Researcher: The target is a ubiquitin-like domain-containing protein from Kwoniella: MSPNKEIQVTLYEIKRVENGRPVCDNKPYPSTIRMNEKLEMLFNKWQKEREPETPLREFEFLLYQRRHDEPETGMTSGGGQSPNKGAIRLKGDQTPEQVHMQDGARIFVKREDLQCSTEQEPQVA

The starting nanobody is: EVQLLESGGGEVQPGGSLRLSCAASGFTSDILDMSWYRQAPGKQREWVSVIFSGGYTAYAESVKGRFTISRDNAKNTLYLQMSSLRAEDTAVYYCTSFVVGRSPSVLLEEYWGQGTLVTVKP

Here is the predicted structure of the unmutated complex.
């Protein structure tokens, strides 16, 4: 794709964890970004509009994107993968091109101190 | 059990129209979005359109103005109205859904249907 091509992206914020389940903001944040544009431009725009009281550095951004060569056709559960298998931890100095972001990408945003099981120890029962 | 079942594919002349349906059942978690993807023979799968739980819609540039995504929440059915079809729209079309995961070790679950073939005759 052209490095100047604009793609559609959507950010979902995980606000908290309740009873071991993530609770997302009910308002997805649809936006666009050029393939050669630094992701920090998108992240700053999101932060200013949705979480202006919290510095951007307190959030992490996770790209959930299925690889082109891994179809899930015929599965009864749509490949409900552990986040480690399908998630890419994004950095602001990267571009969509560098991380092979596809049109229609979903990015999950959470505070870094929010206890989730992706890179954290299981919660004490 | 979560299931997505597509229907409505078939053969059509250029400039024709089709409506795809996706019957969704078994969802017990919050649905974040439902989407259409397509894959032409020998090509990579590509995103076509999405509808969010709040009703916002978005489209890939190649289908804007020609395709309309919609959802009937009462019937739990996703639709894709396709018009002004072109040869390059020939593909297997997949219904997908992203939902919040059901356990702390799984943030998201992505479900896929089996696909329905759309053929636009050259």
């Amino acid at each position: 794709m052209s490095p100047n091509k604009e793609i559609q992206v959507t950010l979902y914020e995980i606000k908290r964890v309740e009873n071991g389940r993530p609770v997302c903001d009910n308002k997805p944040y649809p936006s666009t970004i050029r393939m050669n544009e630094k992701l920090e431009m998108l992240f700053n725009k999101w932060q200013k509009e949705r979480e202006p009281e919290t510095p951007l550095r307190e959030f992490e951004f996770l790209l959930y994107q299925r690889r082109h060569d891994e179809p899930e056709t015929g599965m009864t559960s749509g490949g409900g993968q552990s986040p480690n298998k399908g998630a890419i931890r994004l950095k602001g100095d990267q571009t969509p091109e560098q991380v092979h972001m596809q049109d229609g990408a979903r990015i999950f945003v959470k505070r870094e101190d929010l206890q989730c099981s992706t890179e954290q120890e299981p919660q004490v029962a | 059990e979560v299931q997505l079942l597509e229907s409505g594919g078939g053969e059509v002349q250029p400039g024709g129209s089709l409506r795809l349906s996706c019957a969704a059942s078994g969802f017990t978690s919050d649905i974040l979005d439902m989407s259409w993807y397509r894959q032409a023979p020998g090509k990579q799968r590509e995103w076509v359109s999405v509808i969010f739980s709040g009703g916002y819609t978005a489209y890939a540039e190649s289908v804007k103005g020609r395709f309309t995504i919609s959802r009937d929440n009462a019937k739990n059915t996703l639709y894709l109205q396709m018009s002004s079809l072109r040869a390059e729209d020939t593909a297997v079309y997949y219904c997908t859904s992203f939902v919040v995961g059901r356990s702390p070790s799984v943030l998201l679950e992505e479900y896929w249907g089996q696909g329905t073939l759309v053929t636009v005759k050259p």

How does it sit?

Modeller: All structures and outcomes here are computed predictions, untested by experiment. Numbering is sequential along each chain, with no antibody scheme. Binder D33 forms a salt bridge with target R106 and a hydrogen bond with target Y12. Binder L32, W47 and F52 rest mainly against the target's strands, while CDR3 contributes the nonpolar F98, V100, L107 and L108.

Researcher: What does L107Y do in CDR3?

Modeller: Predicted binding is about the same, so the start remains the current lead. Tyrosine keeps leucine's contacts with target I14, P22 and C116 but gives up Y64 and T118, apparently at little net cost.

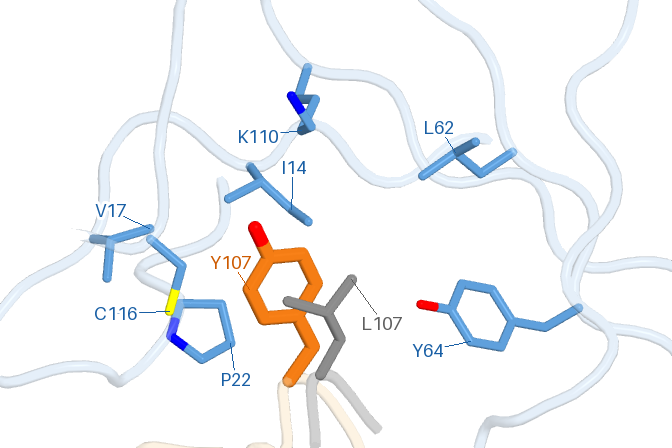
L107Y, with the old side chain gray, the new one orange and target residues blue, including I14, P22 and C116. Only one of the repeated predictions is pictured each time, with dashes for its possible hydrogen bonds; only those that persist from model to model count as bonds in the text.

Researcher: And G101D in the same loop?

Modeller: Predicted affinity falls. Glycine only grazes target R21, and the aspartate variant cannot be placed reliably, so the contacts offer no explanation.

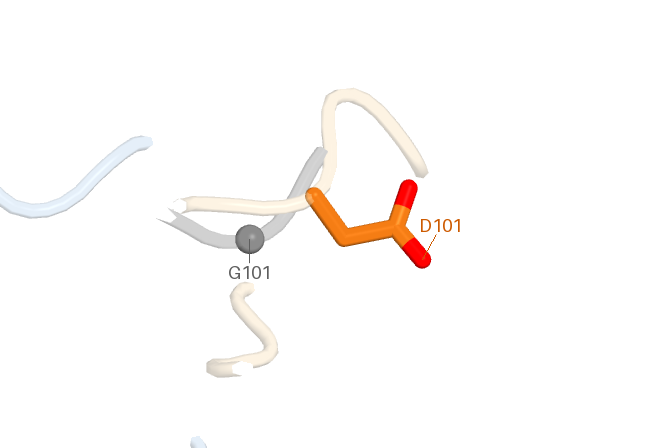
G101D, with no target residue near enough to draw.

Researcher: What about L108F?

Modeller: Predicted binding is stronger, and this becomes the current lead. Leucine at this CDR3 position touches target Y64 and the target's own F108. Phenylalanine keeps both and reaches target I14, P22 and C24. The larger ring probably fills this hydrophobic patch better, outweighing lost hydrogen bonds from binder S35 and Y37 to target R106.

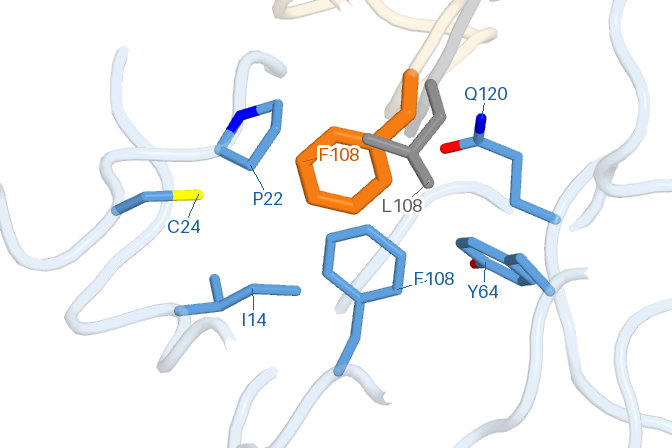
L108F among target I14, P22, C24, Y64 and F108.

Researcher: Suppose that ring is replaced, with F108M?

Modeller: Predicted affinity falls, so phenylalanine stays. Methionine retains only target Y64 and F108, and the backbone of binder G101 and R102 loses its hydrogen bonds to target R21. As with leucine, being nonpolar seems insufficient without the ring's breadth.

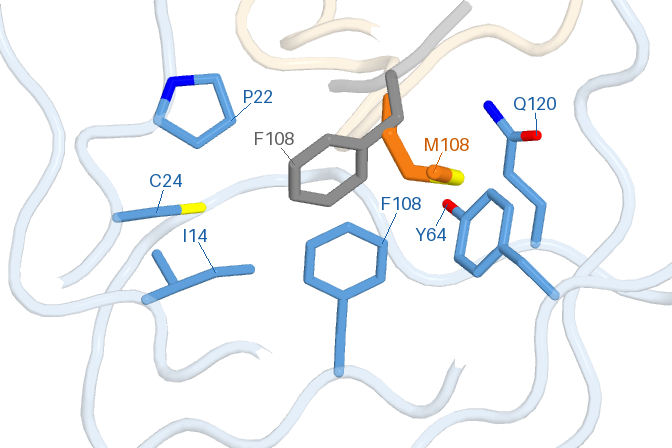
Binder F108M among target I14, P22, C24, Y64 and F108.

Researcher: How does V100T fare?

Modeller: Predicted binding hardly changes, and valine is kept. The similarly shaped but more polar threonine only brushes target P22, where valine rests against it. The same backbone bonds to target R21 disappear, suggesting they are dispensable.

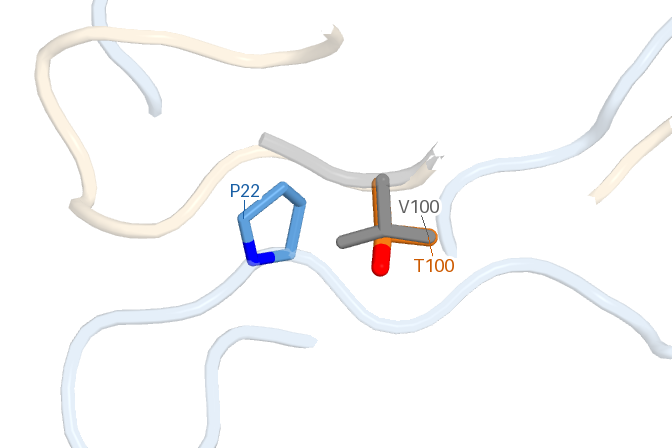
V100T beside target P22.

Researcher: What happens with A58N in CDR2?

Modeller: Predicted affinity rises, and the mutation joins L108F in the current lead. Alanine simply touches target Q8, whereas asparagine also hydrogen-bonds to it. Pairing with this polar strand residue plausibly explains the gain, although binder W112 loses contact with target R66.

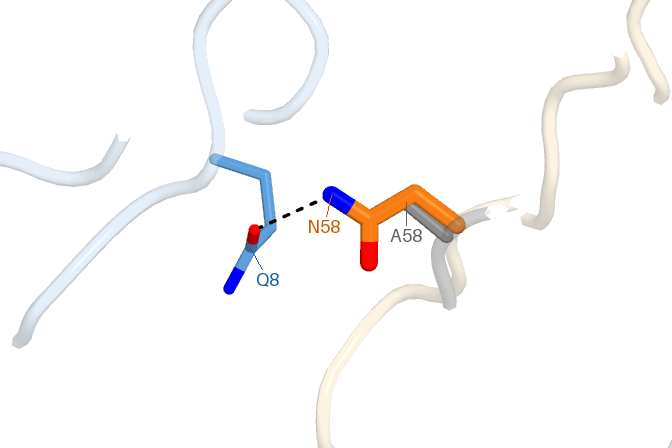
A58N beside target Q8.

Researcher: And P104T, back in CDR3?

Modeller: Predicted affinity holds level, so proline stays. Threonine still lies against target G20, and losing the backbone hydrogen bond to target S117 has no evident cost.

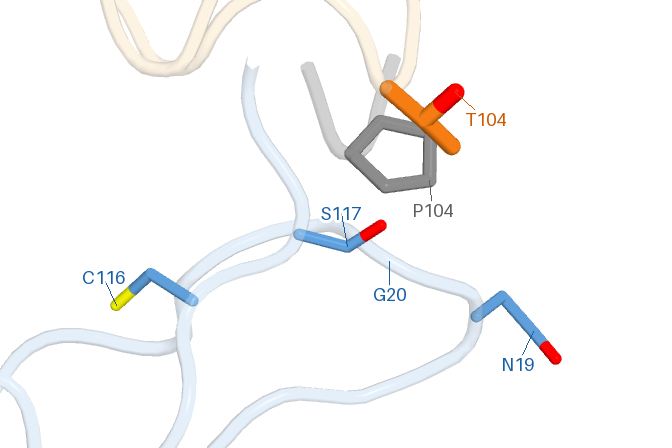
P104T near target G20 and S117.

Researcher: What about S105R next door?

Modeller: This step leaves predicted binding much the same and is not kept. Serine skims target S117 and E119. Arginine leans on E119, but without a salt bridge despite their opposite charges.

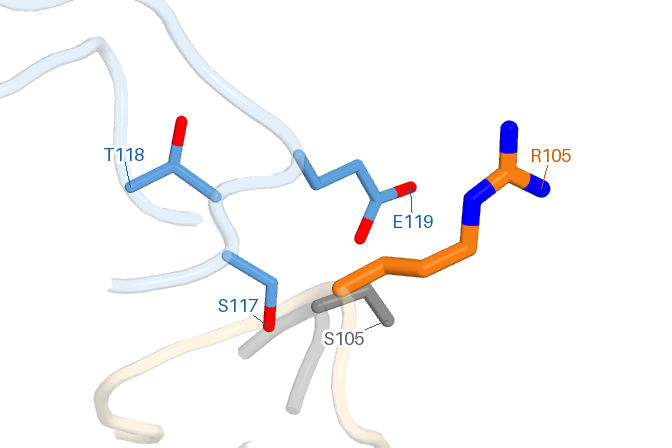
S105R near target S117, T118 and E119.

Researcher: What does F98D do?

Modeller: Predicted binding is far weaker. This CDR3 phenylalanine lies against target R106 and F108, while aspartate instead forms salt bridges with target R66 and R106. Binder N58 also loses its hold on target Q8. The new charge pairs probably cannot repay the lost aromatic packing and the cost of stripping water from a carboxylate.

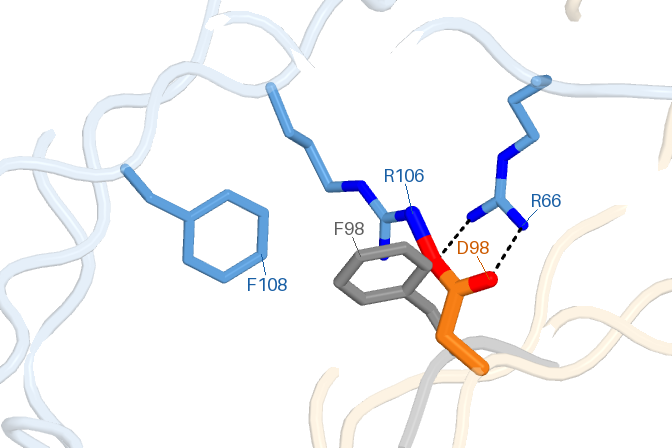
F98D with target R66, R106 and F108.

Researcher: How about N58E?

Modeller: Predicted affinity falls, so asparagine stays. Glutamate still touches target Q8 but loses the hydrogen bond, the binder shifts, and its L32 leaves target C24. Being longer and unable to donate a hydrogen bond may make glutamate a poorer partner.

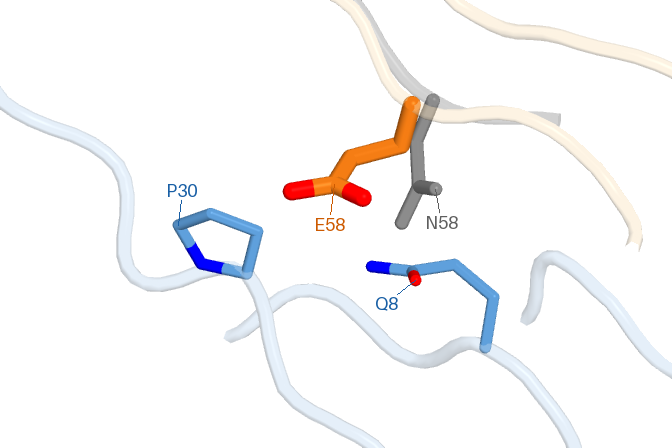
N58E near target Q8 and P30.

Researcher: And P104I?

Modeller: Predicted binding is weaker. Isoleucine preserves both proline's contact with target G20 and the backbone bond to target S117, so these contacts do not explain the drop.

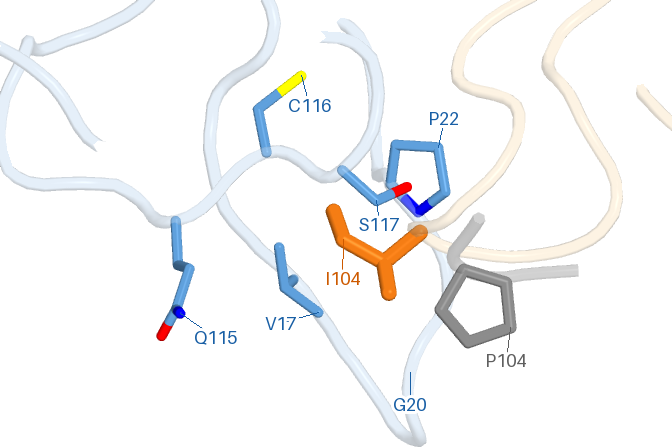
P104I near target V17, G20, P22 and S117.

Researcher: What comes of D33S in CDR1?

Modeller: Predicted affinity falls sharply. Aspartate links target Y12 and R106, and with serine the complex has no dependable arrangement. A short, neutral side chain presumably cannot replace that charged anchor.

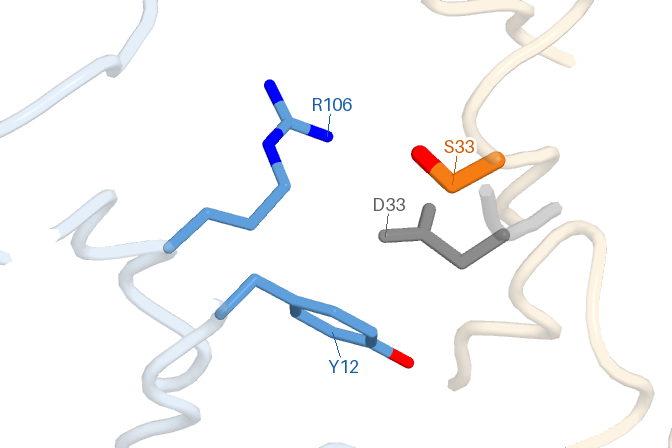
D33S with target Y12 and R106.

Researcher: And S35K nearby?

Modeller: This mutation weakens predicted binding. Serine scarcely meets target R106 in the current lead. Lysine gains a hydrogen bond to the backbone of target G104 but presses its positive charge against R106, and repulsion likely outweighs the gain.

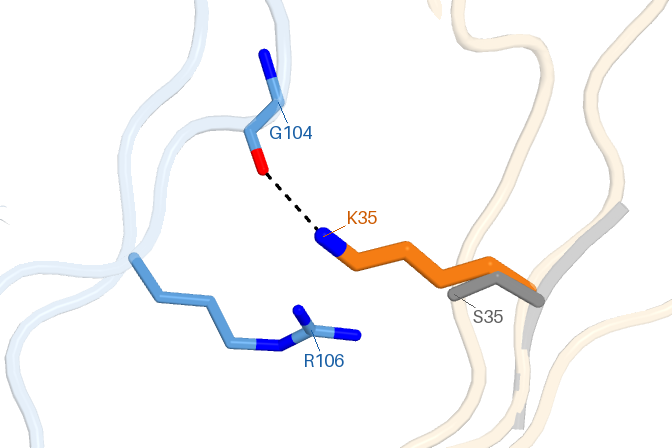
S35K with target G104 and R106.

Researcher: What about S29D, also in CDR1?

Modeller: Predicted affinity is essentially unchanged, and serine stays. It only grazes target R21, and aspartate finds no lasting partner, so the added charge seems to go unused.

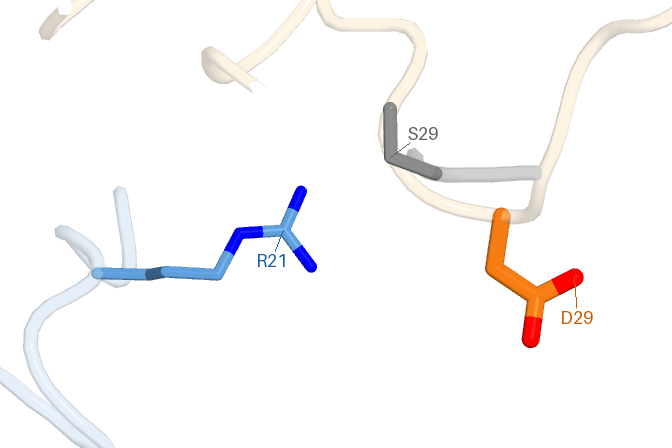
S29D near target R21.

Researcher: How does S105H compare?

Modeller: Predicted binding is similar to the current lead's, which stands. Histidine trades serine's glancing contacts with target S117 and E119 for equally faint ones with S117 and Q120.

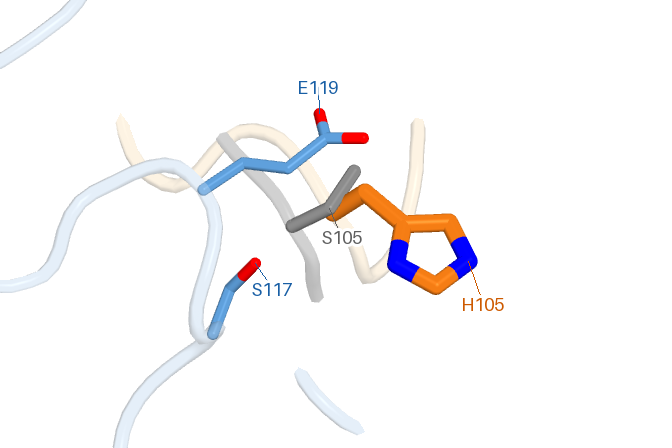
S105H near target S117 and E119.

Researcher: What does D33Y do?

Modeller: Predicted binding is much weaker. No trustworthy placement emerges, but tyrosine lacks the charge that pairs aspartate with target R106. With small serine and bulky tyrosine both faring badly, the missing carboxylate is the likely cause.

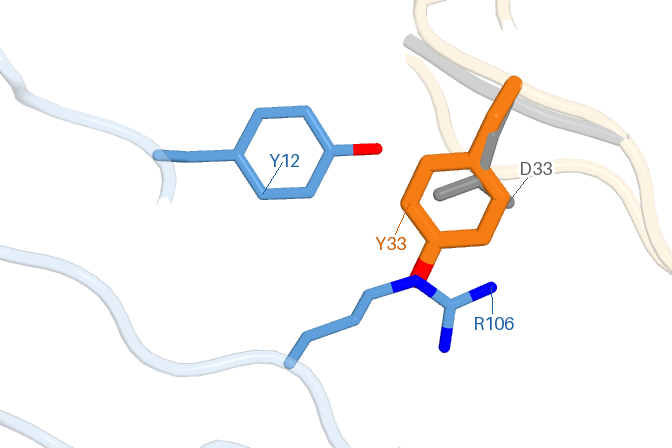
D33Y laid onto the earlier design's pose, with target Y12 and R106.

Researcher: And L107S?

Modeller: Predicted affinity stays about level, and leucine is retained. Serine keeps the contact with target P22, drops C116 and hydrogen-bonds to the backbone of target S117, perhaps an even trade.

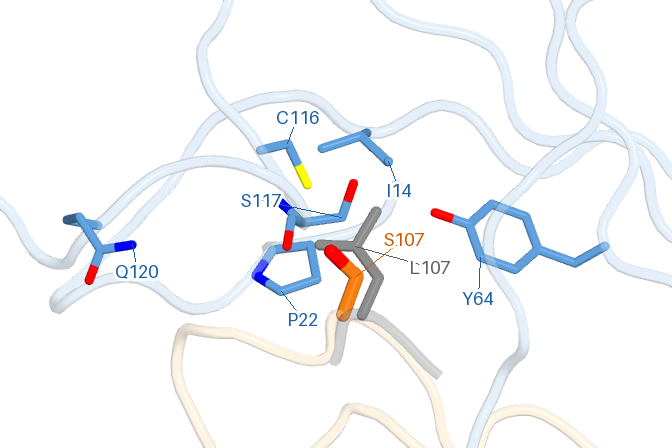
L107S near target P22, C116 and S117.

Researcher: What about Y56G in CDR2?

Modeller: Predicted binding is stronger, making this the current lead. Tyrosine rests on target P30, whereas glycine makes no persistent contact. The contacts do not explain the gain, though glycine might let the loop settle more comfortably.

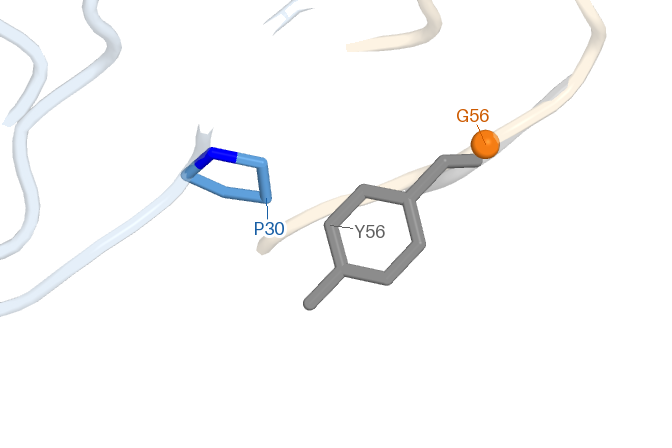
Y56G beside target P30.

Researcher: Which design ranks highest overall?

Modeller: The one carrying L108F, A58N and Y56G, whose predicted binding is far stronger than the start's: EVQLLESGGGEVQPGGSLRLSCAASGFTSDILDMSWYRQAPGKQREWVSVIFSGGGTNYAESVKGRFTISRDNAKNTLYLQMSSLRAEDTAVYYCTSFVVGRSPSVLFEEYWGQGTLVTVKP

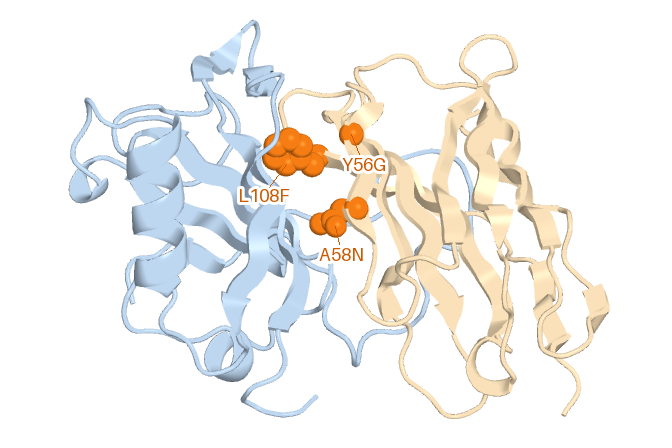
The final complex, with the target pale blue, the binder pale orange and side chains differing from the start as orange spheres.

Researcher: What does this target want from a binder?

Modeller: The predictions favor aspartate at binder position 33, facing target Y12 and R106, and phenylalanine at 98, against target R106 and F108. They favor another phenylalanine at binder 108, spanning the patch from target I14 and P22 to Y64 and F108. In CDR2 they prefer asparagine at 58, hydrogen-bonded to target Q8, and glycine over tyrosine at 56. Binder L32, W47 and F52 supply further packing, though no step varies them.

Binder positions 29, 100, 105 and 107 tolerate the mutations tried without benefit, and 104 accepts threonine but fares worse with isoleucine. Above all, the predictions argue against removing binder D33 or trading the F98 ring for a negative charge. They also disfavor lysine at 35 beside the target's arginine, glutamate at 58 and aspartate at 101.